# Minibinder edits against a Hyphomicrobiales glycosyltransferase family 29 protein

Target sequence: MEFFAGKSVAIVGNAESLLTGNHGAEIEAHDLVLRMNRGVPTKPESQGSRTDVLVFAQFHTVAKFVNAFQARHLIWMSWFDQEGVDEGPALPEGIVFYDARRRSALMGRLKARPSVGAMVIDLVASSGVKTATVFGFDFKRTNTYYRQKVHIGPHDYDSEEQFCLETVEQNGWSIVRDY

Starting binder: QYSEEDIRENLKFSVANFFKWLRDQYNRSGGESFDARAIIEDFLDDLGIDDVDEFFRLVGIKNFESFEDLLNMDDEELEELIEKMVDVLMDLLD

Predicted structure:
Amino acid sequence: MEFFAGKSVAIVGNAESLLTGNHGAEIEAHDLVLRMNRGVPTKPESQGSRTDVLVFAQFHTVAKFVNAFQARHLIWMSWFDQEGVDEGPALPEGIVFYDARRRSALMGRLKARPSVGAMVIDLVASSGVKTATVFGFDFKRTNTYYRQKVHIGPHDYDSEEQFCLETVEQNGWSIVRDY
Amino acid sequence: QYSEEDIRENLKFSVANFFKWLRDQYNRSGGESFDARAIIEDFLDDLGIDDVDEFFRLVGIKNFESFEDLLNMDDEELEELIEKMVDVLMDLLD
Repeated sequence: MEFFAGKSVAIVGNAESLLTGNHGAEIEAHDLVLRMNRGVPTKPESQGSRTDVLVFAQFHTVAKFVNAFQARHLIWMSWFDQEGVDEGPALPEGIVFYDARRRSALMGRLKARPSVGAMVIDLVASSGVKTATVFGFDFKRTNTYYRQKVHIGPHDYDSEEQFCLETVEQNGWSIVRDY
Repeated sequence: QYSEEDIRENLKFSVANFFKWLRDQYNRSGGESFDARAIIEDFLDDLGIDDVDEFFRLVGIKNFESFEDLLNMDDEELEELIEKMVDVLMDLLD
């Protein structure tokens, strides 16, 4: 993705623990703020307010929220390749897809379906960024702040934590933990 | 803003392309060591569905054990099934 090249990126996950911090100014200081799924910021002092990149697993789950983000870049973490996108339904201008070969390789490494968060870490690491800082990732130690119950999914969160921490270390990134 | 029809068309696109992708993966594997049920469960979880058996009952599929039959449907049969799946998913979205 060329819009990542040479940029500093704040990767902002949806962990409820993010709301207990005051990282809003640090998040906003990055060239690009990346948010995911239904994670519309509700507490600027903790989350910032700006969204430059929105990433999602399924468009229908975020369709009613997409305007609240006002993101300039949308990335669909689809199960399929970009083939046939030109004949698809009405989608936001300039939408892009996560590379299916990268998803398959990541799935093999994790031995489970990657979460959106894991796919974002892989995508940003492969996109020529200057640097990145990871916020709001707790690997299921807390709920997401927009859900009322524990999300139980097919993902291996211990494996994803290891992958994320290794990627952060290998790329000289930072990770901010509020737990 | 996206209308209910826009959301439905996007959902249909997602489901149709998922099954196209799944069928391609199955055919490339030759059917060996291919767990179609697990993959479909993962996809449905992304859509907010945690009870796959209940979902397929609502769609009208009695025997979930025959996922290979689903992957070998002709295009017309598969399209009809996808429409039923999308109808159920739109109802659950509410």

All structures and binding outcomes here are computed predictions, with no affinity measurements behind them.

Mutant 1. D46W likely made a better binder than the starting design. In the binder's second helix, Asp46 had formed a hydrogen bond with target Trp79 and a salt bridge with Arg113. Trp46 lay against both, reached Ala57 and Gln58, and made a backbone hydrogen bond to Gln58. Binder Asp42 and Asp45 took over the pairing with Arg113, so the ring probably added buried surface without leaving that charge unpartnered. The edit was carried forward.

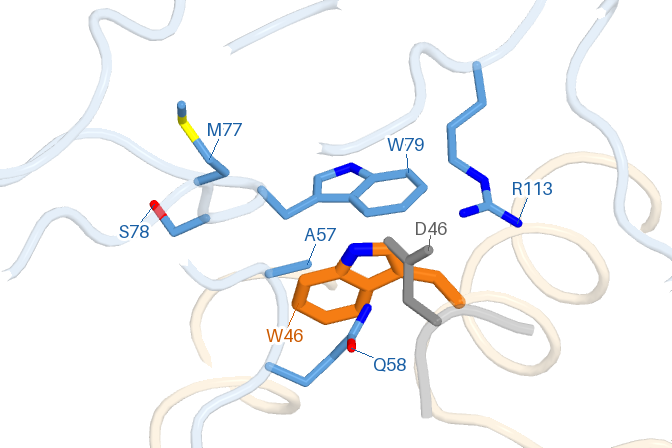
D46W near target Ala57, Gln58, Trp79 and Arg113, with the old side chain gray, the new one orange and target residues blue. Only one of the repeated predictions is pictured each time, with dashes for its possible hydrogen bonds; the discussion ignores those that don't recur across predictions.

Mutant 2. The binder bearing N17S was predicted to engage the target less tightly than the best design so far. Asn17, in the first helix, touched target Phe80, and so did serine. The contacts did not explain the loss.

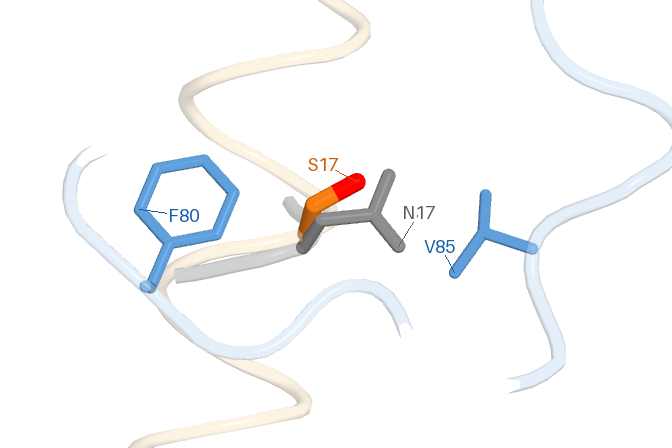
N17S near target Phe80 and Val85.

Mutant 3. With F18W, the modelled complex was less stable. Phe18, in the first helix, rested on target Trp79, and tryptophan added Phe80. However, binder Trp46 lost its backbone hydrogen bond to Gln58, suggesting that the larger ring disturbed its neighbor.

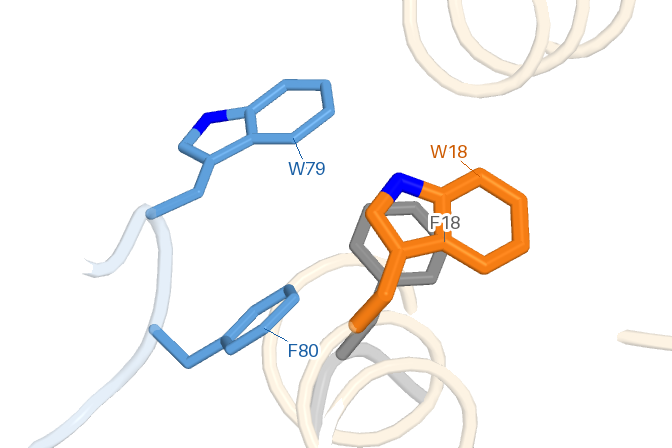
F18W near target Trp79 and Phe80.

Mutant 4. L11Q likely made a far poorer binder than the best design so far. Leu11, in the first helix, had leaned on target His60, and the mutant could not be placed reliably on the target. A polar amide was probably a poor substitute for a nonpolar surface against that ring.

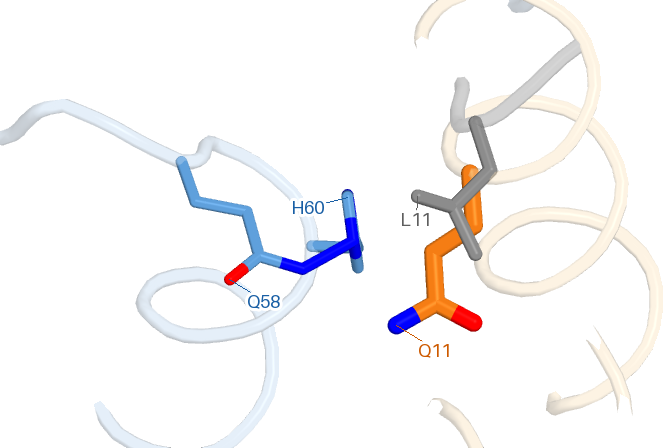
L11Q near target Gln58 and His60.

Mutant 5. The binder bearing L47Q was expected to hold the target less tightly. Leu47, in the second helix, also touched target His60 and made a backbone hydrogen bond to it. Glutamine left the binding arrangement uncertain, again suggesting a preference for nonpolar side chains here.

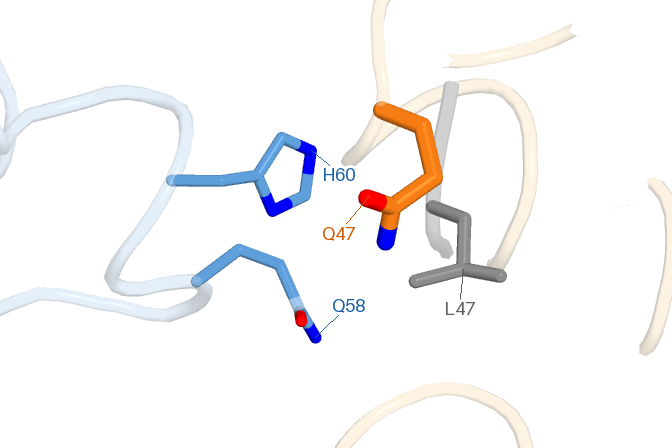
L47Q near target Gln58 and His60.

Mutant 6. Once the binder acquired D42H, the predicted complex was much less stable. Asp42, in the second helix, had contacted target Trp79 and formed a salt bridge with Arg113. No dependable complex emerged with histidine, which is bulkier and lacks the negative charge that presumably suited the arginine.

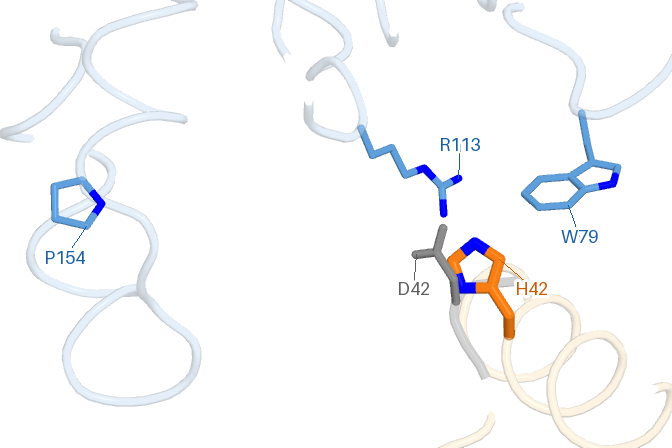
D42H near target Trp79, Arg113 and Pro154.

Mutant 7. D6Q likely gave a poorer binder than the best design so far. Both aspartate and glutamine at this first-helix position touched target Ala90, and binder Glu9 gained a contact with Pro89. These contacts offered no clear reason for the decline.

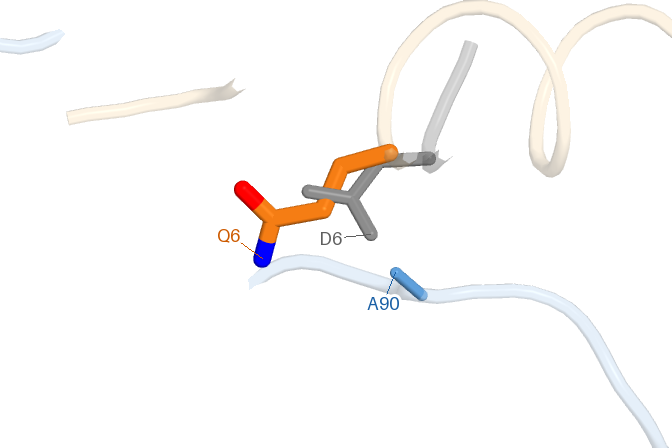
D6Q near target Ala90.

Mutant 8. The binder bearing F13Y engaged the target less tightly in the prediction. Phe13, in the first helix, had nestled among target Trp76, Phe80, Val85 and Pro89. Tyrosine kept only the last two, perhaps because its hydroxyl moved the ring away from the aromatic pair.

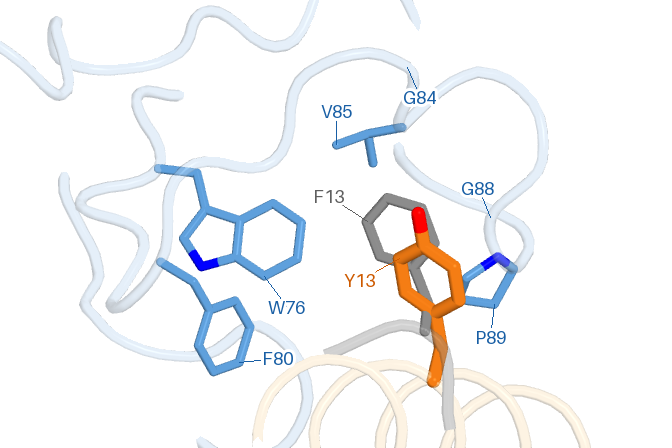
F13Y near target Trp76, Phe80, Val85 and Pro89.

Mutant 9. With I7N, the computed complex was far less stable. Ile7, in the first helix, had covered His60 and Ala63 on a target helix. Asparagine gave no trustworthy placement of the binder, plausibly because a small polar group could not replace that hydrophobic cover.

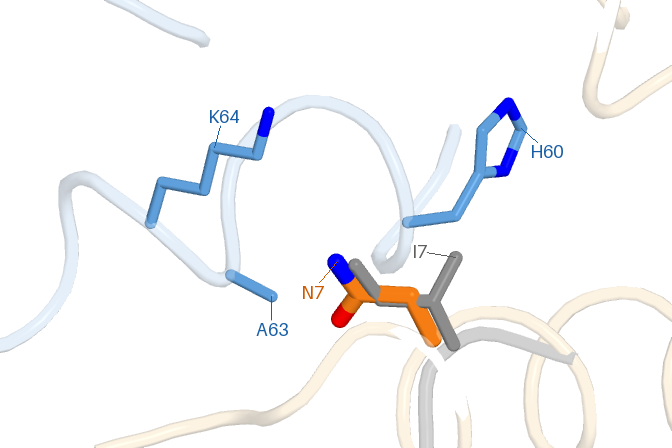
I7N near target His60, Ala63 and Lys64.

Mutant 10. Y2F likely made a poorer binder than the best design so far. Tyr2, in the binder's N-terminal loop, touched target Phe59, Ala63, Ala90 and Pro92. Phenylalanine kept Phe59 and Pro92 and met Val66, but lost both alanines, and binder Asp6 also left Ala90. The hydroxyl may have helped orient the ring.

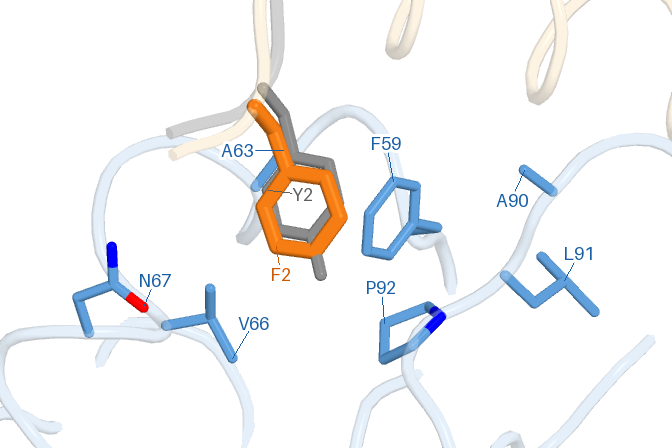
Y2F near target Phe59, Ala63, Val66, Ala90 and Pro92.

Mutant 11. The binder bearing N10L was predicted to grip the target less tightly. Asn10, in the first helix, lay against target Phe59. Leucine would ordinarily suit an aromatic neighbor, but this mutant's position on the target was uncertain, leaving no contacts to explain the result.

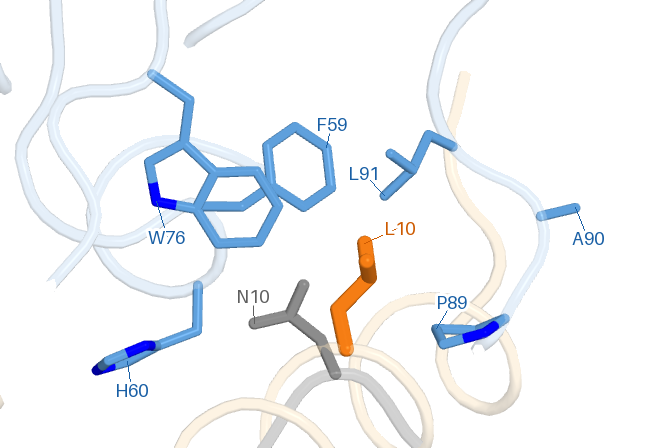
N10L near target Phe59, His60, Trp76 and Pro89.

Mutant 12. After L93M, the modelled complex was less stable. Leu93, in the binder's last helix, had touched target His60, and methionine gave no reliable binding arrangement. Both are nonpolar, so leucine's branched, less flexible shape may have mattered.

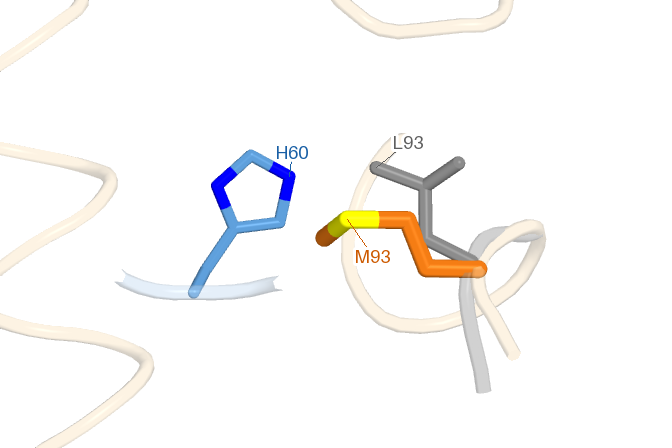
L93M near target His60.

Mutant 13. F13R likely made a far better binder than the best design so far. Arginine gave up the contacts of Phe13 with target Trp76, Phe80, Val85 and Pro89 and touched only Gly84. Elsewhere, binder Ser14 gained a hydrogen bond to Asp81, Asn17 gained one to the Phe80 backbone, and Tyr2 reached Leu91, while Phe18 left Trp79. This target loop is rich in acidic residues, so a flexible, positive side chain may have let it settle into a more polar fit with the helix. The edit joined D46W in the best design so far.

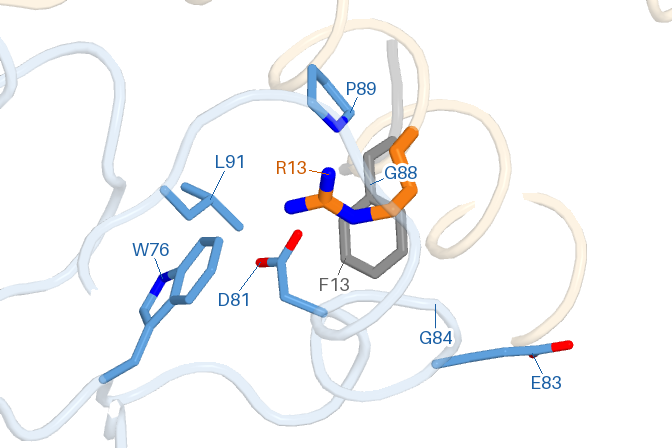
F13R near target Trp76, Asp81, Glu83, Gly84 and Pro89.

Mutant 14. The binder bearing N10L, now alongside Arg13, was predicted to engage the target more tightly. Asn10 had touched target Phe59 and Leu91, whereas leucine fitted among Phe59, His60 and Pro89. Binder Ile7 reached Lys64, and Tyr2 exchanged Val66, Leu91 and Pro92 for Pro89 and a hydrogen bond to the Ala90 backbone. Only F13R distinguished this design from mutant 11, so removing the Phe13 ring may have made room for leucine in this largely nonpolar patch. The edit was kept.

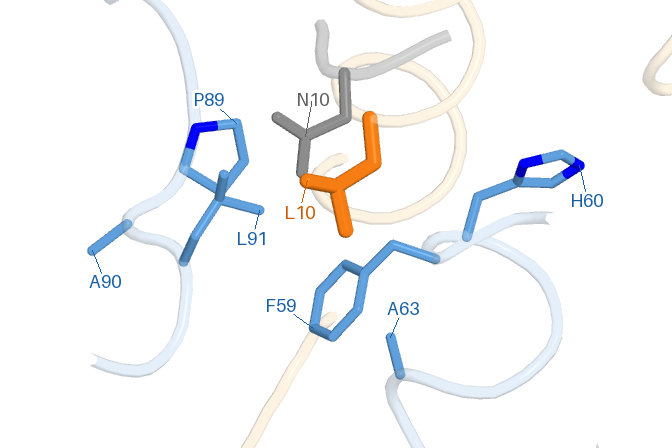
N10L near target Phe59, His60, Pro89 and Leu91.

Mutant 15. With F64I, the predicted complex was about as stable as before. Neither side chain at this binder loop position made lasting contact with the target, consistent with the neutral result. The edit was not carried forward.

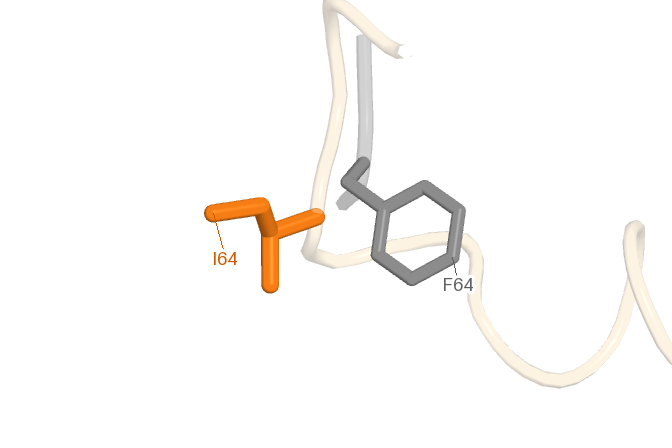
F64I, with no target residue close enough to be drawn.

Mutant 16. W46Q likely made a much poorer binder than the best design so far. Glutamine replaced the broad contact of Trp46 with target Ala57, Gln58, Trp79 and Arg113 with a hydrogen bond to Trp79. Binder Ser14 switched its hydrogen bond from Asp81 to Gln58, and Asn17 lost Asp81 too. Like the original aspartate, glutamine probably filled too little of this site.

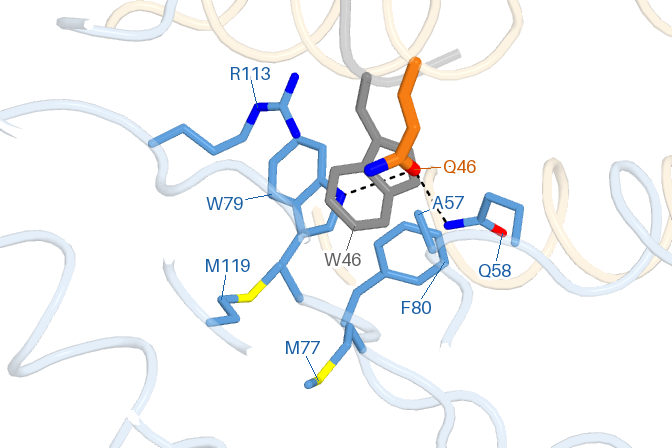
W46Q near target Ala57, Gln58, Trp79 and Arg113.

Mutant 17. The binder bearing N17S was expected to hold the target far less tightly, a larger loss than in mutant 2. By now Asn17 touched target Phe80, Asp81 and Gly84 and formed hydrogen bonds with Asp81 and the Val85 backbone. Serine kept only Phe80, and binder Arg13 lost its own bond to the Val85 backbone. Serine was probably too short to support this network.

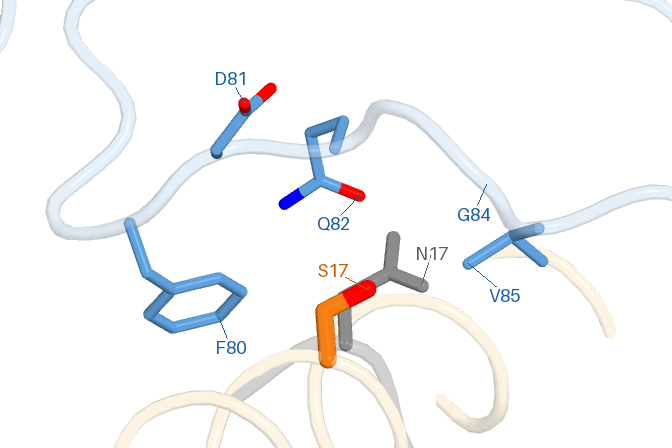
N17S near target Phe80, Asp81, Gly84 and Val85.

Mutant 18. Once the binder acquired L10Y, the computed complex was far less stable. Leu10 had sat among target Phe59, His60 and Pro89, and with tyrosine the binder could not be positioned with confidence. The large, rigid ring may have overfilled the space.

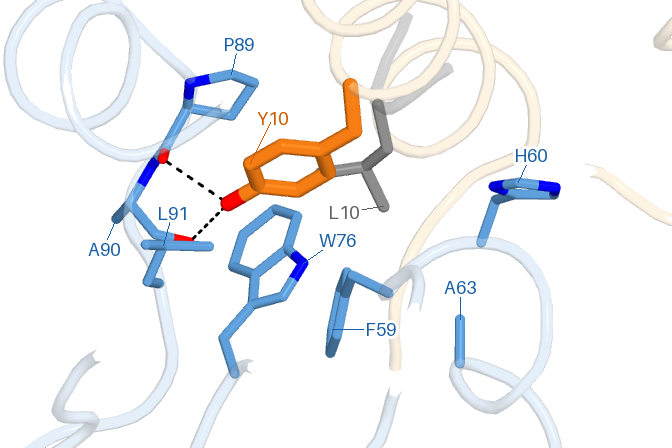
L10Y near target Phe59, His60, Trp76 and Pro89.

The best design overall was mutant 14, carrying N10L/F13R/D46W. It was predicted to bind far better than the starting design, with a confidently modelled interface.

Final binder: QYSEEDIRELLKRSVANFFKWLRDQYNRSGGESFDARAIIEDFLDWLGIDDVDEFFRLVGIKNFESFEDLLNMDDEELEELIEKMVDVLMDLLD

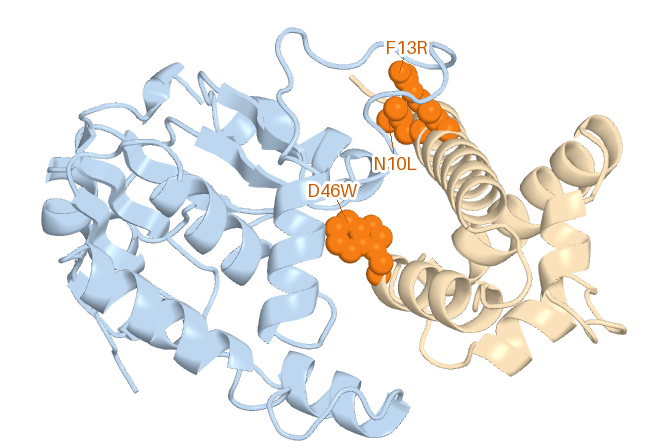
The final complex, with the target pale blue, the binder pale orange and the side chains that differ from the start as orange spheres.

The predictions favored three features in a binder for this target. The first was nonpolar cover for the target helix carrying Phe59 and His60, supplied by binder Ile7, Leu10 and Leu11, with Tyr2 alongside. Leucine was also preferred at binder positions 47 and 93, although neither kept a steady contact in the final model. The second was a polar face toward the target loop from Asp81 to Glu87: binder Arg13 bonded to the Val85 and Glu87 backbones, Ser14 to Asp81, and Asn17 to Asp81 and the Val85 backbone. The third was a large aromatic side chain at binder position 46 against target Ala57, Gln58, Trp79 and Arg113, with a nearby aspartate to pair with the arginine.

The predictions disfavored polar amides at binder positions 7, 11, 46 and 47, larger rings at 10 and 18, aromatic residues at 13, serine at 17 and histidine at 42. Even the modest edits Y2F and D6Q were unfavorable when tried. Leucine at position 10 was favored only once arginine occupied 13, so those two positions are best chosen together.